The target is an actinobacterial-type integration host factor from Atopobiaceae, or possibly one domain of it: MAGELRHISSSEVARELALRSAEARRATKRFKESIARGEVGVEEAFDSPLVARVRVVSFLQCFRGIGPTIANDFMSQAHVAPDRRVGGLGPHQREKLVDLVGRVLERQR

The starting binder is an antibody Fv: VH: QVQLQESGPGLVAPSQSLSITCTVSGFSLWTNNVNWVRQPPGKGLEWLGMIPYNGREGYNSALKSRLSISKDNSKSQVFLKMNSLHTDDTARYYCARGRTSGFKYWGQGTTLTVSS VL: DIVLTQSPASLSASVGETVTITCRASGNIDILLAWYQQKQGKSPQLLVYYNSILMDGVPSRFSGSGSGTQYSLKINSLQPDDFGSYYCQHNDYSLATFGGGTKLEIK

A model of the two together, with the target as the first chain:
């Protein structure tokens, strides 16, 4: 459960409940596997509600060529706390991480 | 601003081959995927295939033997090729970019007429 | 391959009515379903993704629901701008398919 009380719209509540279903959990697993296969665009991956609650360090490791060492290094460069979740990234942090991931993927070509 | 724009020959004879180009801007083909969709006049949408930034292309199984999708990342271009055209291939052809399992960004489409 | 069967193929309704369009999948698609609206002569516009999440700017009178193989798009209080064609789509990030479409016409 989130650690603080907040006001949530009815549309936001419906989305939250849908994302917790067994079907949503299976879709999230498939999504992560699709990231690893290069089937999900980098910006699309960061923006997906399926990974909003995934820790950034784990999420970055879904991309081919990014292990724990590289993931932590990228988080340090983007000034992202070690326990941050993808949905909690600020716009500048997201932009920086997208760029860093993109550079890794481009070098694999 | 994300934009996609299709260009193609307009009119092609049956049994010939089609080549349509999707020119993209506002995003990189090094890190993003592109899909192709067609729509015959007065009919529904039909997905043709996609080219991922990394990995294997996916194709509509009914059309796979006639389709080829390729790209040139440095020119921001994606290419759809289709062989052995027949009049049923007359349609508006779109390229599109995905977001969260849907296609948020679409080109305006280009019309292909296959006629003798 | 997943086949989407969309119904009805066409539907007439008046402004202010509520309509429901259905999409049945040939196998379980685990919320990987989108809905599009298409006006005549225009490119399709994404309305709903992951079954129930509305795209920014889409009025709340649109709602998607369903699970497993049965999905629907509900449009409350139809407005003149809502008439056009609607398509469901499944996309598993490598392969995609569209339903056959529903033409929504003014009565």
């Amino acid at each position: 459960m989130a650690g603080e009380l907040r006001h949530i719209s009815s549309s936001e509540v419906a989305r939250e409940l849908a994302l917790r279903s067994a079907e949503a959990r299976r879709a999230t697993k498939r999504f992560k596997e699709s990231i690893a296969r290069g089937e999900v665009g980098v910006e699309e991956a960061f923006d997906s509600p399926l990974v909003a609650r995934v820790r950034v360090v784990s999420f970055l490791q879904c991309f081919r060529g990014i292990g724990p060492t590289i993931a932590n290094d990228f988080m340090s460069q983007a000034h992202v706390a070690p326990d941050r979740r993808v949905g909690g990234l600020g716009p500048h942090q997201r932009e920086k991480l997208v760029d860093l991931v993109g550079r890794v993927l481009e070098r694999q070509r | 601003q994300v934009q996609l724009q299709e260009s193609g020959p307009g009119l092609v004879a049956p049994s010939q081959s089609l080549s349509i180009t999707c020119t993209v801007s506002g995003f990189s083909l090094w890190t993003n995927n592109v899909n192709w969709v067609r729509q015959p006049p007065g009919k529904g949408l039909e997905w043709l295939g996609m080219i991922p930034y990394n990995g294997r292309e996916g194709y509509n199984s009914a059309l796979k033997s006639r389709l080829s999708i390729s790209k040139d990342n440095s020119k921001s271009q994606v290419f759809l090729k289709m062989n052995s055209l027949h009049t049923d291939d007359t349609a508006r052809y779109y390229c599109a970019r995905g977001r969260t399992s849907g296609f948020k960004y679409w080109g305006q489409g280009t019309t292909l007429t296959v006629s003798s | 391959d997943i086949v989407l069967t969309q119904s009805p193929a066409s539907l007439s309704a008046s402004v202010g009515e509520t309509v429901t369009i259905t999409c049945r999948a040939s196998g379980n698609i685990d919320i990987l379903l989108a809905w599009y609206q298409q006006k005549q002569g225009k490119s399709p516009q994404l309305l709903v993704y992951y079954n129930s999440i509305l795209m920014d700017g889409v009025p709340s009178r649109f709602s998607g629901s369903g699970s497993g193989t049965q999905y629907s798009l509900k449009i409350n209080s139809l407005q003149p701008d809502d008439f056009g064609s609607y398509y469901c789509q499944h996309n598993d990030y490598s392969l995609a398919t569209f339903g056959g479409g529903t033409k929504l016409e003014i009565k």

Heavy- and light-chain residues carry the prefixes H: and L:, target residues carry none, and numbering is sequential along each chain. The site spans several target helices and the loops between them. The heavy chain covers Gly38 to Glu44 and reaches Leu105, Glu106 and Arg109. The light chain lies over Ser48, Pro49 and Leu50, and along a helix bearing Glu23, Arg26 and Arg30.

All structures and changes in binding here come from computation, not experiment. Each round alters the parent sequence, the best design so far, and is judged against it.

Round 1 changes H:tyrosine 53 to phenylalanine and H:asparagine 54 to serine. The tyrosine rests on Gly38, Val40, Gly41 and Leu105, with a hydrogen bond from its backbone to Arg109, while the asparagine only grazes the target. The variant is a poorer predicted binder. Phenylalanine keeps the packing but loses the bond, and serine remains peripheral. Since that bond comes from the backbone, its loss suggests a small shift of the loop.

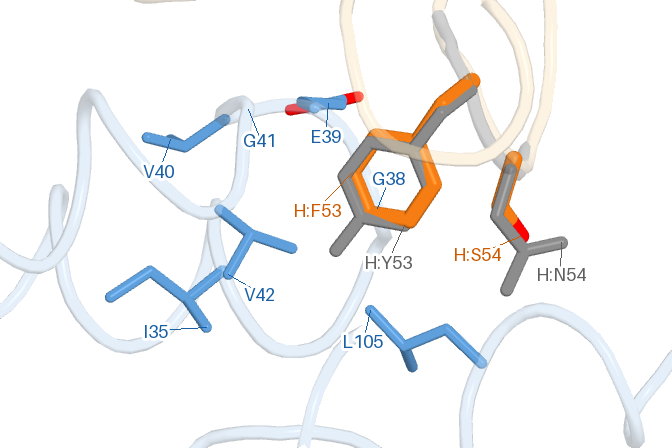
H:tyrosine 53 to phenylalanine and H:asparagine 54 to serine near Gly38, Val40 and Leu105, with old side chains gray, new ones orange and target residues blue. These views use one predicted model apiece and draw its polar contacts as dashes; the text counts only contacts that most of the models share.

Round 2 changes H:tryptophan 30 to arginine and L:aspartate 30 to glycine. The tryptophan lies against Glu106 and Arg109; the aspartate, though near the like charge of Glu23, forms salt bridges with Arg26 and Arg30. The result is a poorer predicted binder. Arginine still touches Glu106, but glycine makes no lasting contact, and neighboring L:Ile31 and L:Leu32 leave Ala24 and Ala27. Losing the salt bridges probably loosens the hold on this helix.

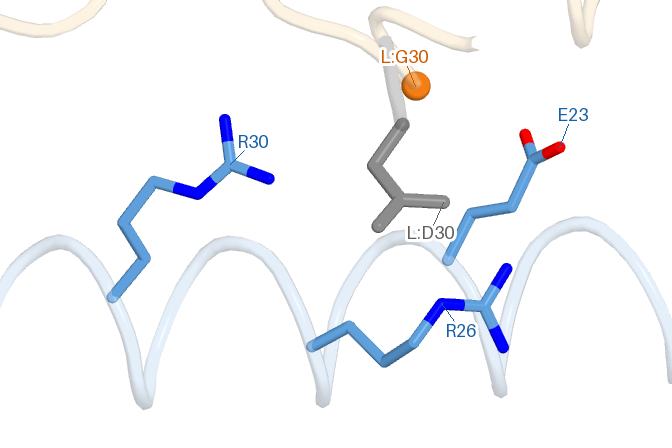
L:aspartate 30 to glycine, beside Glu23, Arg26 and Arg30.

Round 3 changes H:tyrosine 53 to glutamate, on the Gly38 loop, and L:isoleucine 53 to valine, where the isoleucine touches Arg15 and Pro49. This is a far poorer predicted binder. Glutamate gives up Val40, Gly41 and Leu105, and the shorter valine no longer reaches Arg15. A carboxylate is costly to remove from water and probably suits the nonpolar patch badly.

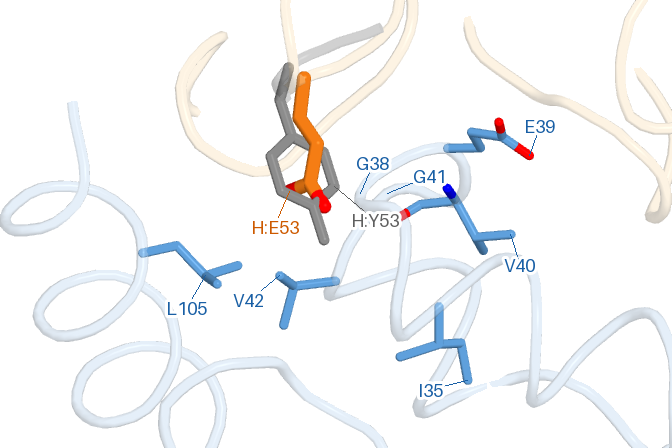
H:tyrosine 53 to glutamate, near Gly38, Val40 and Leu105.

Round 4 pairs H:tyrosine 53 to phenylalanine with L:aspartate 92 to proline. The tyrosine covers the Gly38 loop, whereas the aspartate merely brushes Arg30 and Ser34. The pair gives a far poorer predicted binder, with no reliable model of the complex. Because phenylalanine accompanies a smaller loss in round 1, proline may be distorting its loop, but no contacts are available to confirm this.

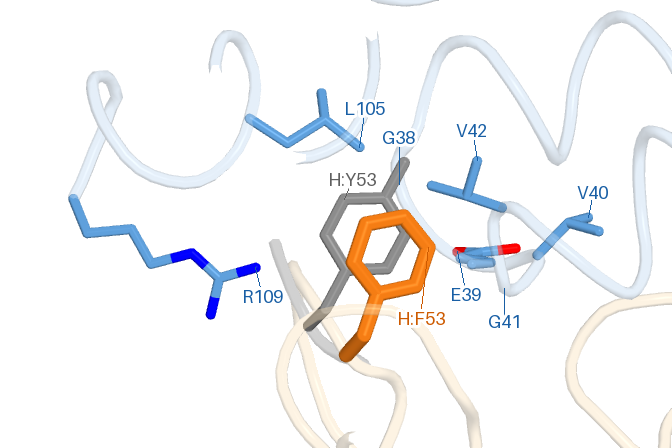
H:tyrosine 53 to phenylalanine, near Val40, Leu105 and Arg109.

Round 5 changes H:threonine 31 to arginine and H:tyrosine 53 to proline. The threonine touches Val42 and Gly102 and shares a backbone hydrogen bond with Val42, next to the tyrosine's patch. The design is a poorer predicted binder. Arginine keeps the threonine's contacts and adds salt bridges to Asp99 and Glu106, but proline retains only Val40. The lost ring packing seems to outweigh the new charge pairs.

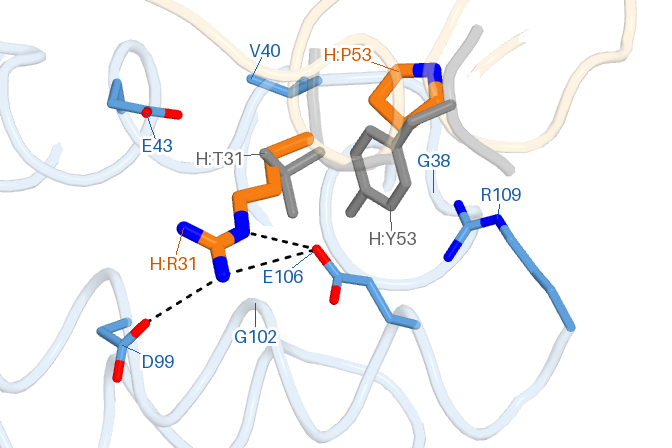
H:threonine 31 to arginine and H:tyrosine 53 to proline, with Val40, Asp99 and Glu106.

Round 6 combines H:tyrosine 53 to glycine with H:glycine 55 to aspartate. The tyrosine spans the Gly38 loop and Leu105, while the original glycine scarcely reaches Arg37. A far poorer predicted binder results, and it cannot be placed on the target with confidence. Removing the ring is a plausible cause, although the two effects cannot be separated.

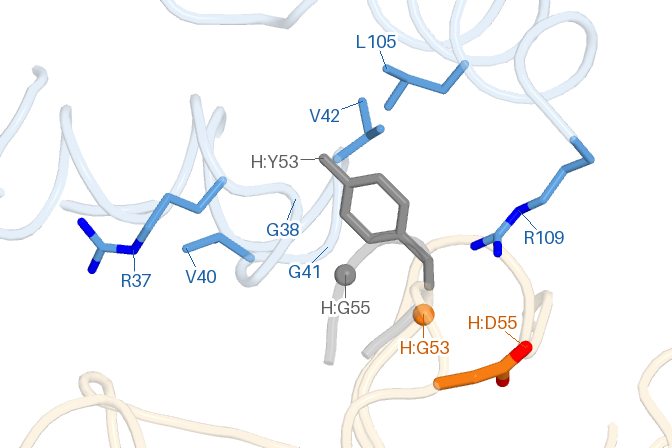
H:tyrosine 53 to glycine and H:glycine 55 to aspartate, with Arg37, Val40 and Arg109.

Round 7 changes H:tyrosine 53 to glycine and L:tyrosine 50 to alanine. The first ring lies on the Gly38 loop; the second rests on Pro49 and Leu50 and hydrogen-bonds to Ser48. The variant is a far poorer predicted binder. Neither small residue keeps a steady contact, and a new bond from H:Thr100 to Ser48 apparently cannot compensate for uncovering both patches.

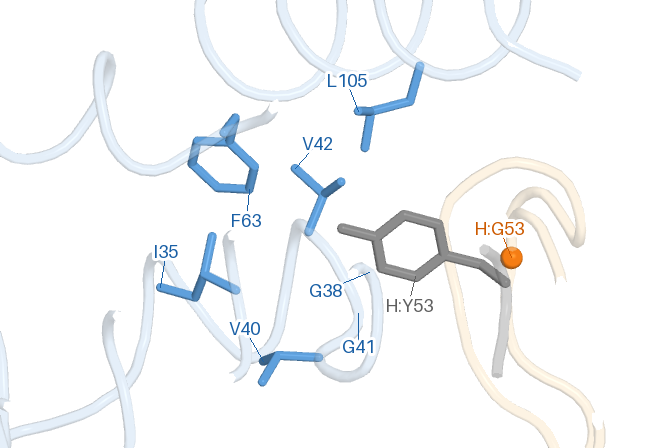
H:tyrosine 53 to glycine, near Gly38, Val40 and Leu105.

Round 8 changes H:arginine 97 to glutamine and L:aspartate 30 to tyrosine. The arginine pairs with Glu43, and the aspartate with Arg26 and Arg30. This gives a far poorer predicted binder whose position on the target is uncertain. Neutral side chains cannot form those salt bridges, so lost charge pairing on both chains is the likely reason.

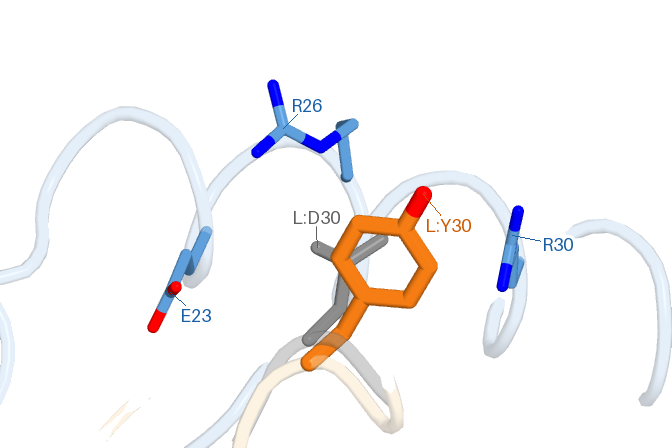
L:aspartate 30 to tyrosine, beside Glu23, Arg26 and Arg30.

Round 9 changes H:asparagine 54 to aspartate and L:tyrosine 50 to phenylalanine. The asparagine skims the Gly38 loop and Arg109, and the tyrosine contacts Ser48, Pro49 and Leu50. Predicted binding is about the same. The antibody shifts, and phenylalanine, lacking the bond to Ser48, settles against Ala27, Arg30, Phe31 and Leu50. Aspartate stays marginal. New heavy-chain hydrogen bonds to Glu43 and Gly38 may balance the losses.

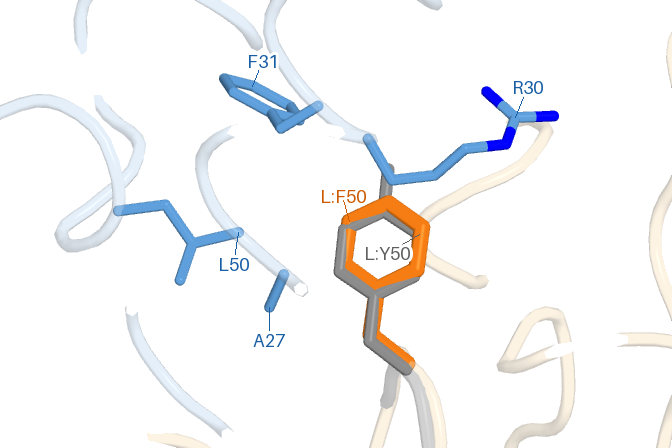
L:tyrosine 50 to phenylalanine near Ala27, Phe31 and Leu50, with the old binder overlaid on the new pose.

Round 10 changes L:leucine 32 to aspartate and L:tyrosine 50 to serine. The leucine lies against Ala27 and Arg30, and the tyrosine against Pro49 and Leu50. The outcome is a far poorer predicted binder. Aspartate gains a salt bridge to Arg30, but serine hardly reaches the target, and nearby packing on Arg15, Ala24 and Arg26 disappears. This surface appears to need nonpolar coverage more than another charge pair.

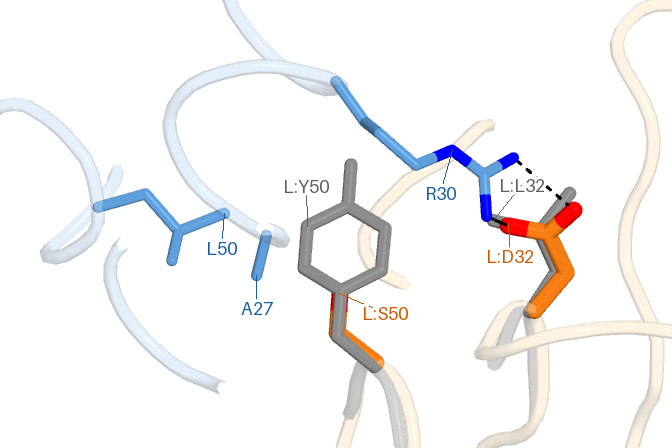
L:leucine 32 to aspartate and L:tyrosine 50 to serine near Ala27, Arg30 and Leu50, with the old binder overlaid on the new pose.

Round 11 changes H:tryptophan 30 to arginine and L:tyrosine 50 to isoleucine. The tryptophan touches Glu106 and Arg109, and the tyrosine Ser48 through Leu50. The variant is a better predicted binder and becomes the parent sequence. Isoleucine preserves the packing on Pro49 and Leu50, H:Thr100 takes over the bond to Ser48 and reaches Leu50, and H:Asn54 bonds to Arg109. Arginine lies against the oppositely charged Glu106. Both a closer nonpolar fit and better charge matching may contribute.

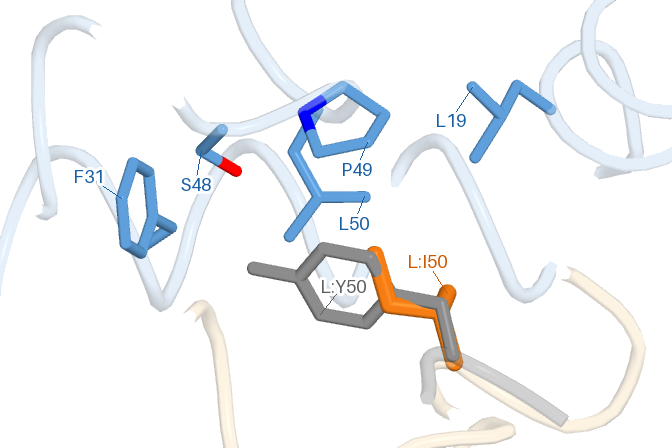
L:tyrosine 50 to isoleucine, beside Ser48, Pro49 and Leu50.

Round 12 returns H:arginine 30 to tryptophan and changes H:tyrosine 53 to methionine. The arginine touches Glu106, and the tyrosine Gly38, Val40, Gly41 and Leu105. The result is a comparable predicted binder and is not kept. Tryptophan regains Arg109 as H:Asn54 loses it, while methionine holds Gly38 and Leu105. A long nonpolar side chain may partly replace the ring, though tryptophan could be masking a cost.

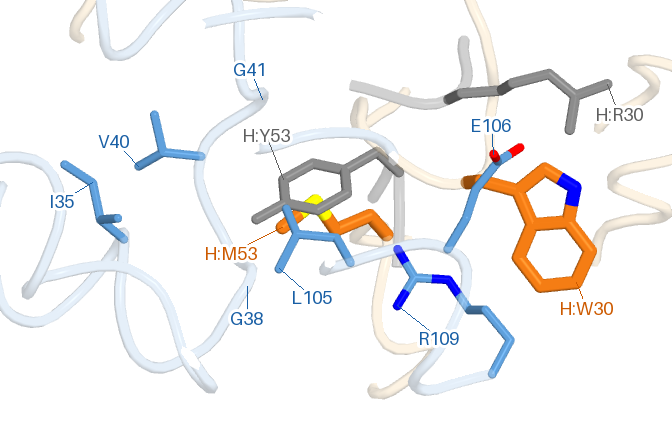
H:arginine 30 to tryptophan and H:tyrosine 53 to methionine, with Gly38, Leu105, Glu106 and Arg109.

Round 13 changes H:tyrosine 53 to proline, on the Gly38 loop, and L:leucine 54 to methionine, at a position without steady target contact. This is a poorer predicted binder. Proline touches Gly41 and makes a backbone bond to Arg109, surrounding hydrogen bonds rearrange, and methionine stays uninvolved. As in round 5, proline probably covers too little of the patch.

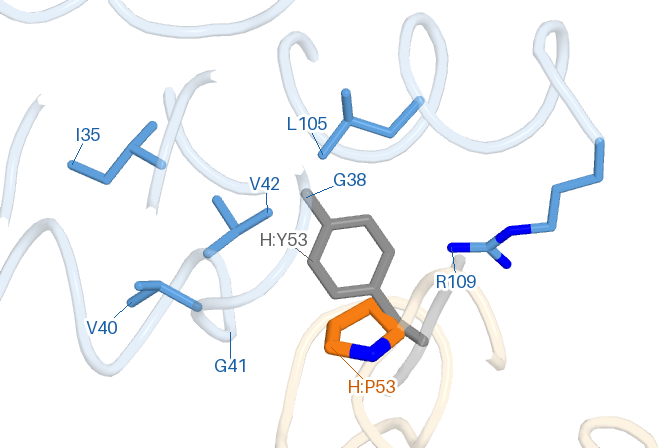
H:tyrosine 53 to proline, near Gly41, Leu105 and Arg109.

Round 14 changes H:threonine 31 to leucine and H:threonine 100 to histidine. The first threonine contacts Val42 and Gly102; the second touches Phe31, Ser48 and Leu50 and hydrogen-bonds to Glu44 and Ser48. The design is a better predicted binder, and both substitutions enter the parent sequence. Leucine keeps the packing and backbone bond with Val42, which H:Tyr53 now also touches, and histidine rests on Asp47. With several contacts lost, the interface does not clearly explain the gain.

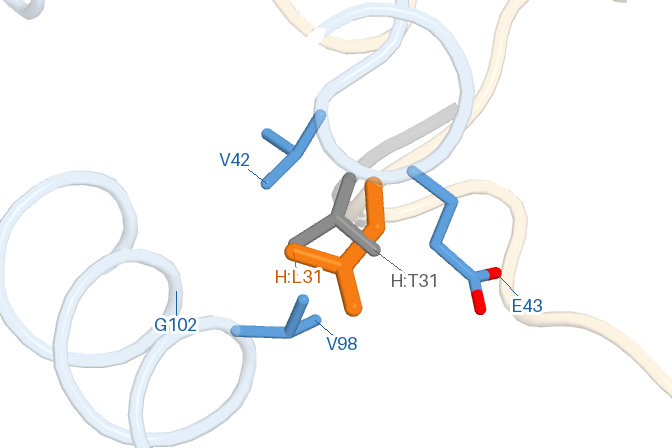
H:threonine 31 to leucine, near Val42, Val98 and Gly102.

Round 15 changes H:proline 52 to tyrosine and H:glycine 55 to aspartate. The proline just brushes Gly38, and the glycine has no stable contact. Together they give a better predicted binder, the new parent sequence. Tyrosine lies against Glu39, and aspartate forms a salt bridge with Arg109. H:Asn54 and H:Arg56 bond to the target backbone, and H:Arg56 also pairs with Glu39. The gain probably reflects more of this loop engaging the target, with H:Tyr53 present as it is not in round 6.

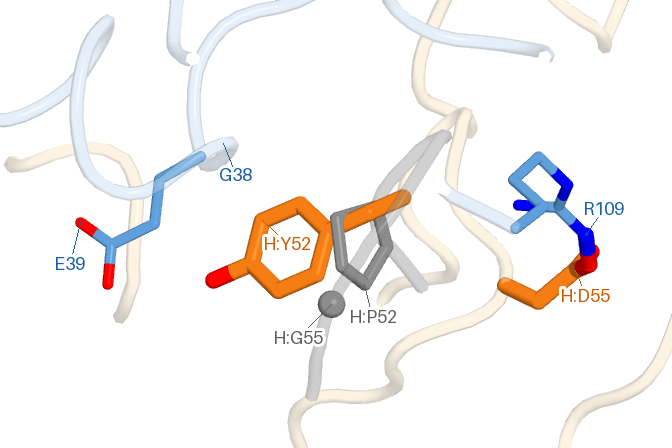
H:proline 52 to tyrosine and H:glycine 55 to aspartate, with Gly38, Glu39 and Arg109.

Round 16 changes H:serine 28 to asparagine and L:serine 94 to arginine. The first serine has no regular partner, and the second lightly touches Glu39. Predicted binding is essentially unchanged, so the parent sequence stands. Asparagine only grazes Glu43. Arginine forms a salt bridge with Glu39 but also approaches Arg37, and repulsion may cancel the attraction.

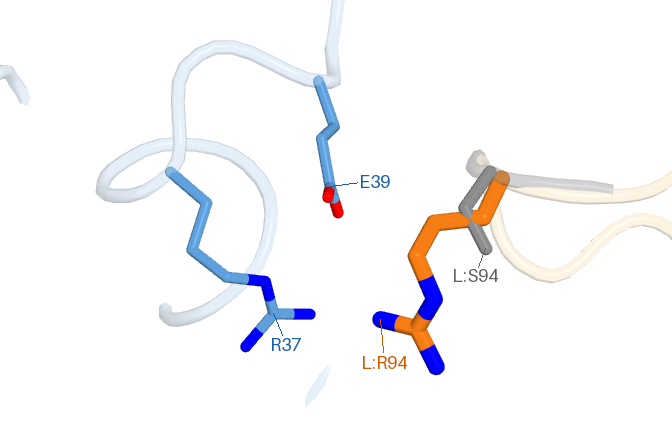
L:serine 94 to arginine, beside Arg37 and Glu39.

Round 17 changes H:tyrosine 52 to aspartate and H:tyrosine 53 to arginine. Between them, these rings cover Gly38 through Gly41 and Leu105. The variant is a poorer predicted binder. Aspartate touches Gly38 instead of Glu39, and arginine bonds to the backbones of Ile35 and Val40 but leaves Leu105. H:Asp55 also loses its salt bridge. The new polar contacts seem insufficient to repay these losses.

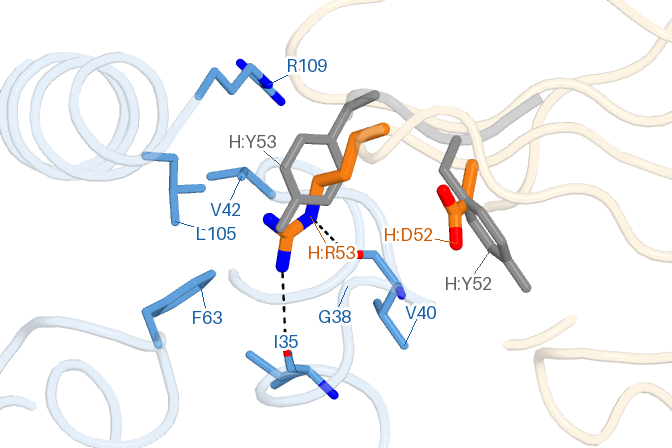
H:tyrosine 52 to aspartate and H:tyrosine 53 to arginine, with Ile35, Gly38, Val40 and Leu105.

Round 18 changes H:leucine 31 to isoleucine and L:serine 94 to threonine. The leucine holds Val42, and the serine skims Glu39. This is a similar predicted binder and is not carried forward. Isoleucine reproduces the leucine's contacts, and threonine packs against Glu39, while H:His100 loses contacts with Asp47 and Pro49. These conservative substitutions appear to trade small gains for small losses.

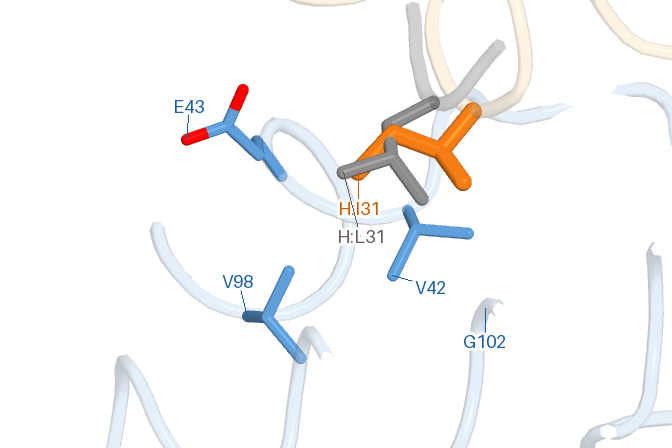
H:leucine 31 to isoleucine, near Val42, Val98 and Gly102.

The best design is that of round 15, a far better predicted binder than the start, with a confidently modelled interface: VH: QVQLQESGPGLVAPSQSLSITCTVSGFSLRLNNVNWVRQPPGKGLEWLGMIYYNDREGYNSALKSRLSISKDNSKSQVFLKMNSLHTDDTARYYCARGRHSGFKYWGQGTTLTVSS VL: DIVLTQSPASLSASVGETVTITCRASGNIDILLAWYQQKQGKSPQLLVYINSILMDGVPSRFSGSGSGTQYSLKINSLQPDDFGSYYCQHNDYSLATFGGGTKLEIK

It carries H:Arg30 and L:Ile50 from round 11, H:Leu31 and H:His100 from round 14, and H:Tyr52 and H:Asp55 from round 15. These arrive in pairs, so none can take sole credit for its gain.

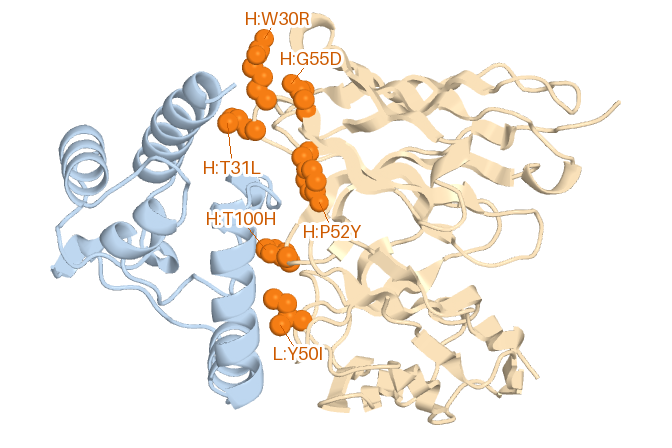
The final complex, with the target pale blue, the binder pale orange and side chains that differ from the start as orange spheres.

The predictions favor a binder that covers two largely nonpolar patches and matches the charges around them. For the patch formed by Gly38, Val40, Gly41 and Leu105, they favor tyrosine at H:53, with methionine a possible substitute. For Pro49 and Leu50, they favor a substantial nonpolar side chain at L:50, such as isoleucine, supported by L:Tyr49 and L:Ile53. H:Leu31 packs against Val42 and bonds to it through the backbone, and L:Leu32 covers Ala27.

Around these patches, the favored design sets acidic L:Asp30 against Arg26 and Arg30, and H:Asp55 against Arg109. Basic H:Arg30, H:Arg56 and H:Arg99 meet Glu106, Glu39 and Asp47, respectively, while H:Tyr52 and H:His100 add ring contacts at Glu39 and Pro49.

The predictions disfavor designs with glycine, proline or a charged residue at H:53, those with alanine or serine at L:50, and those that give up the salt bridges of L:Asp30. An added salt bridge is most promising where it leaves the nonpolar packing intact and brings no like charge nearby.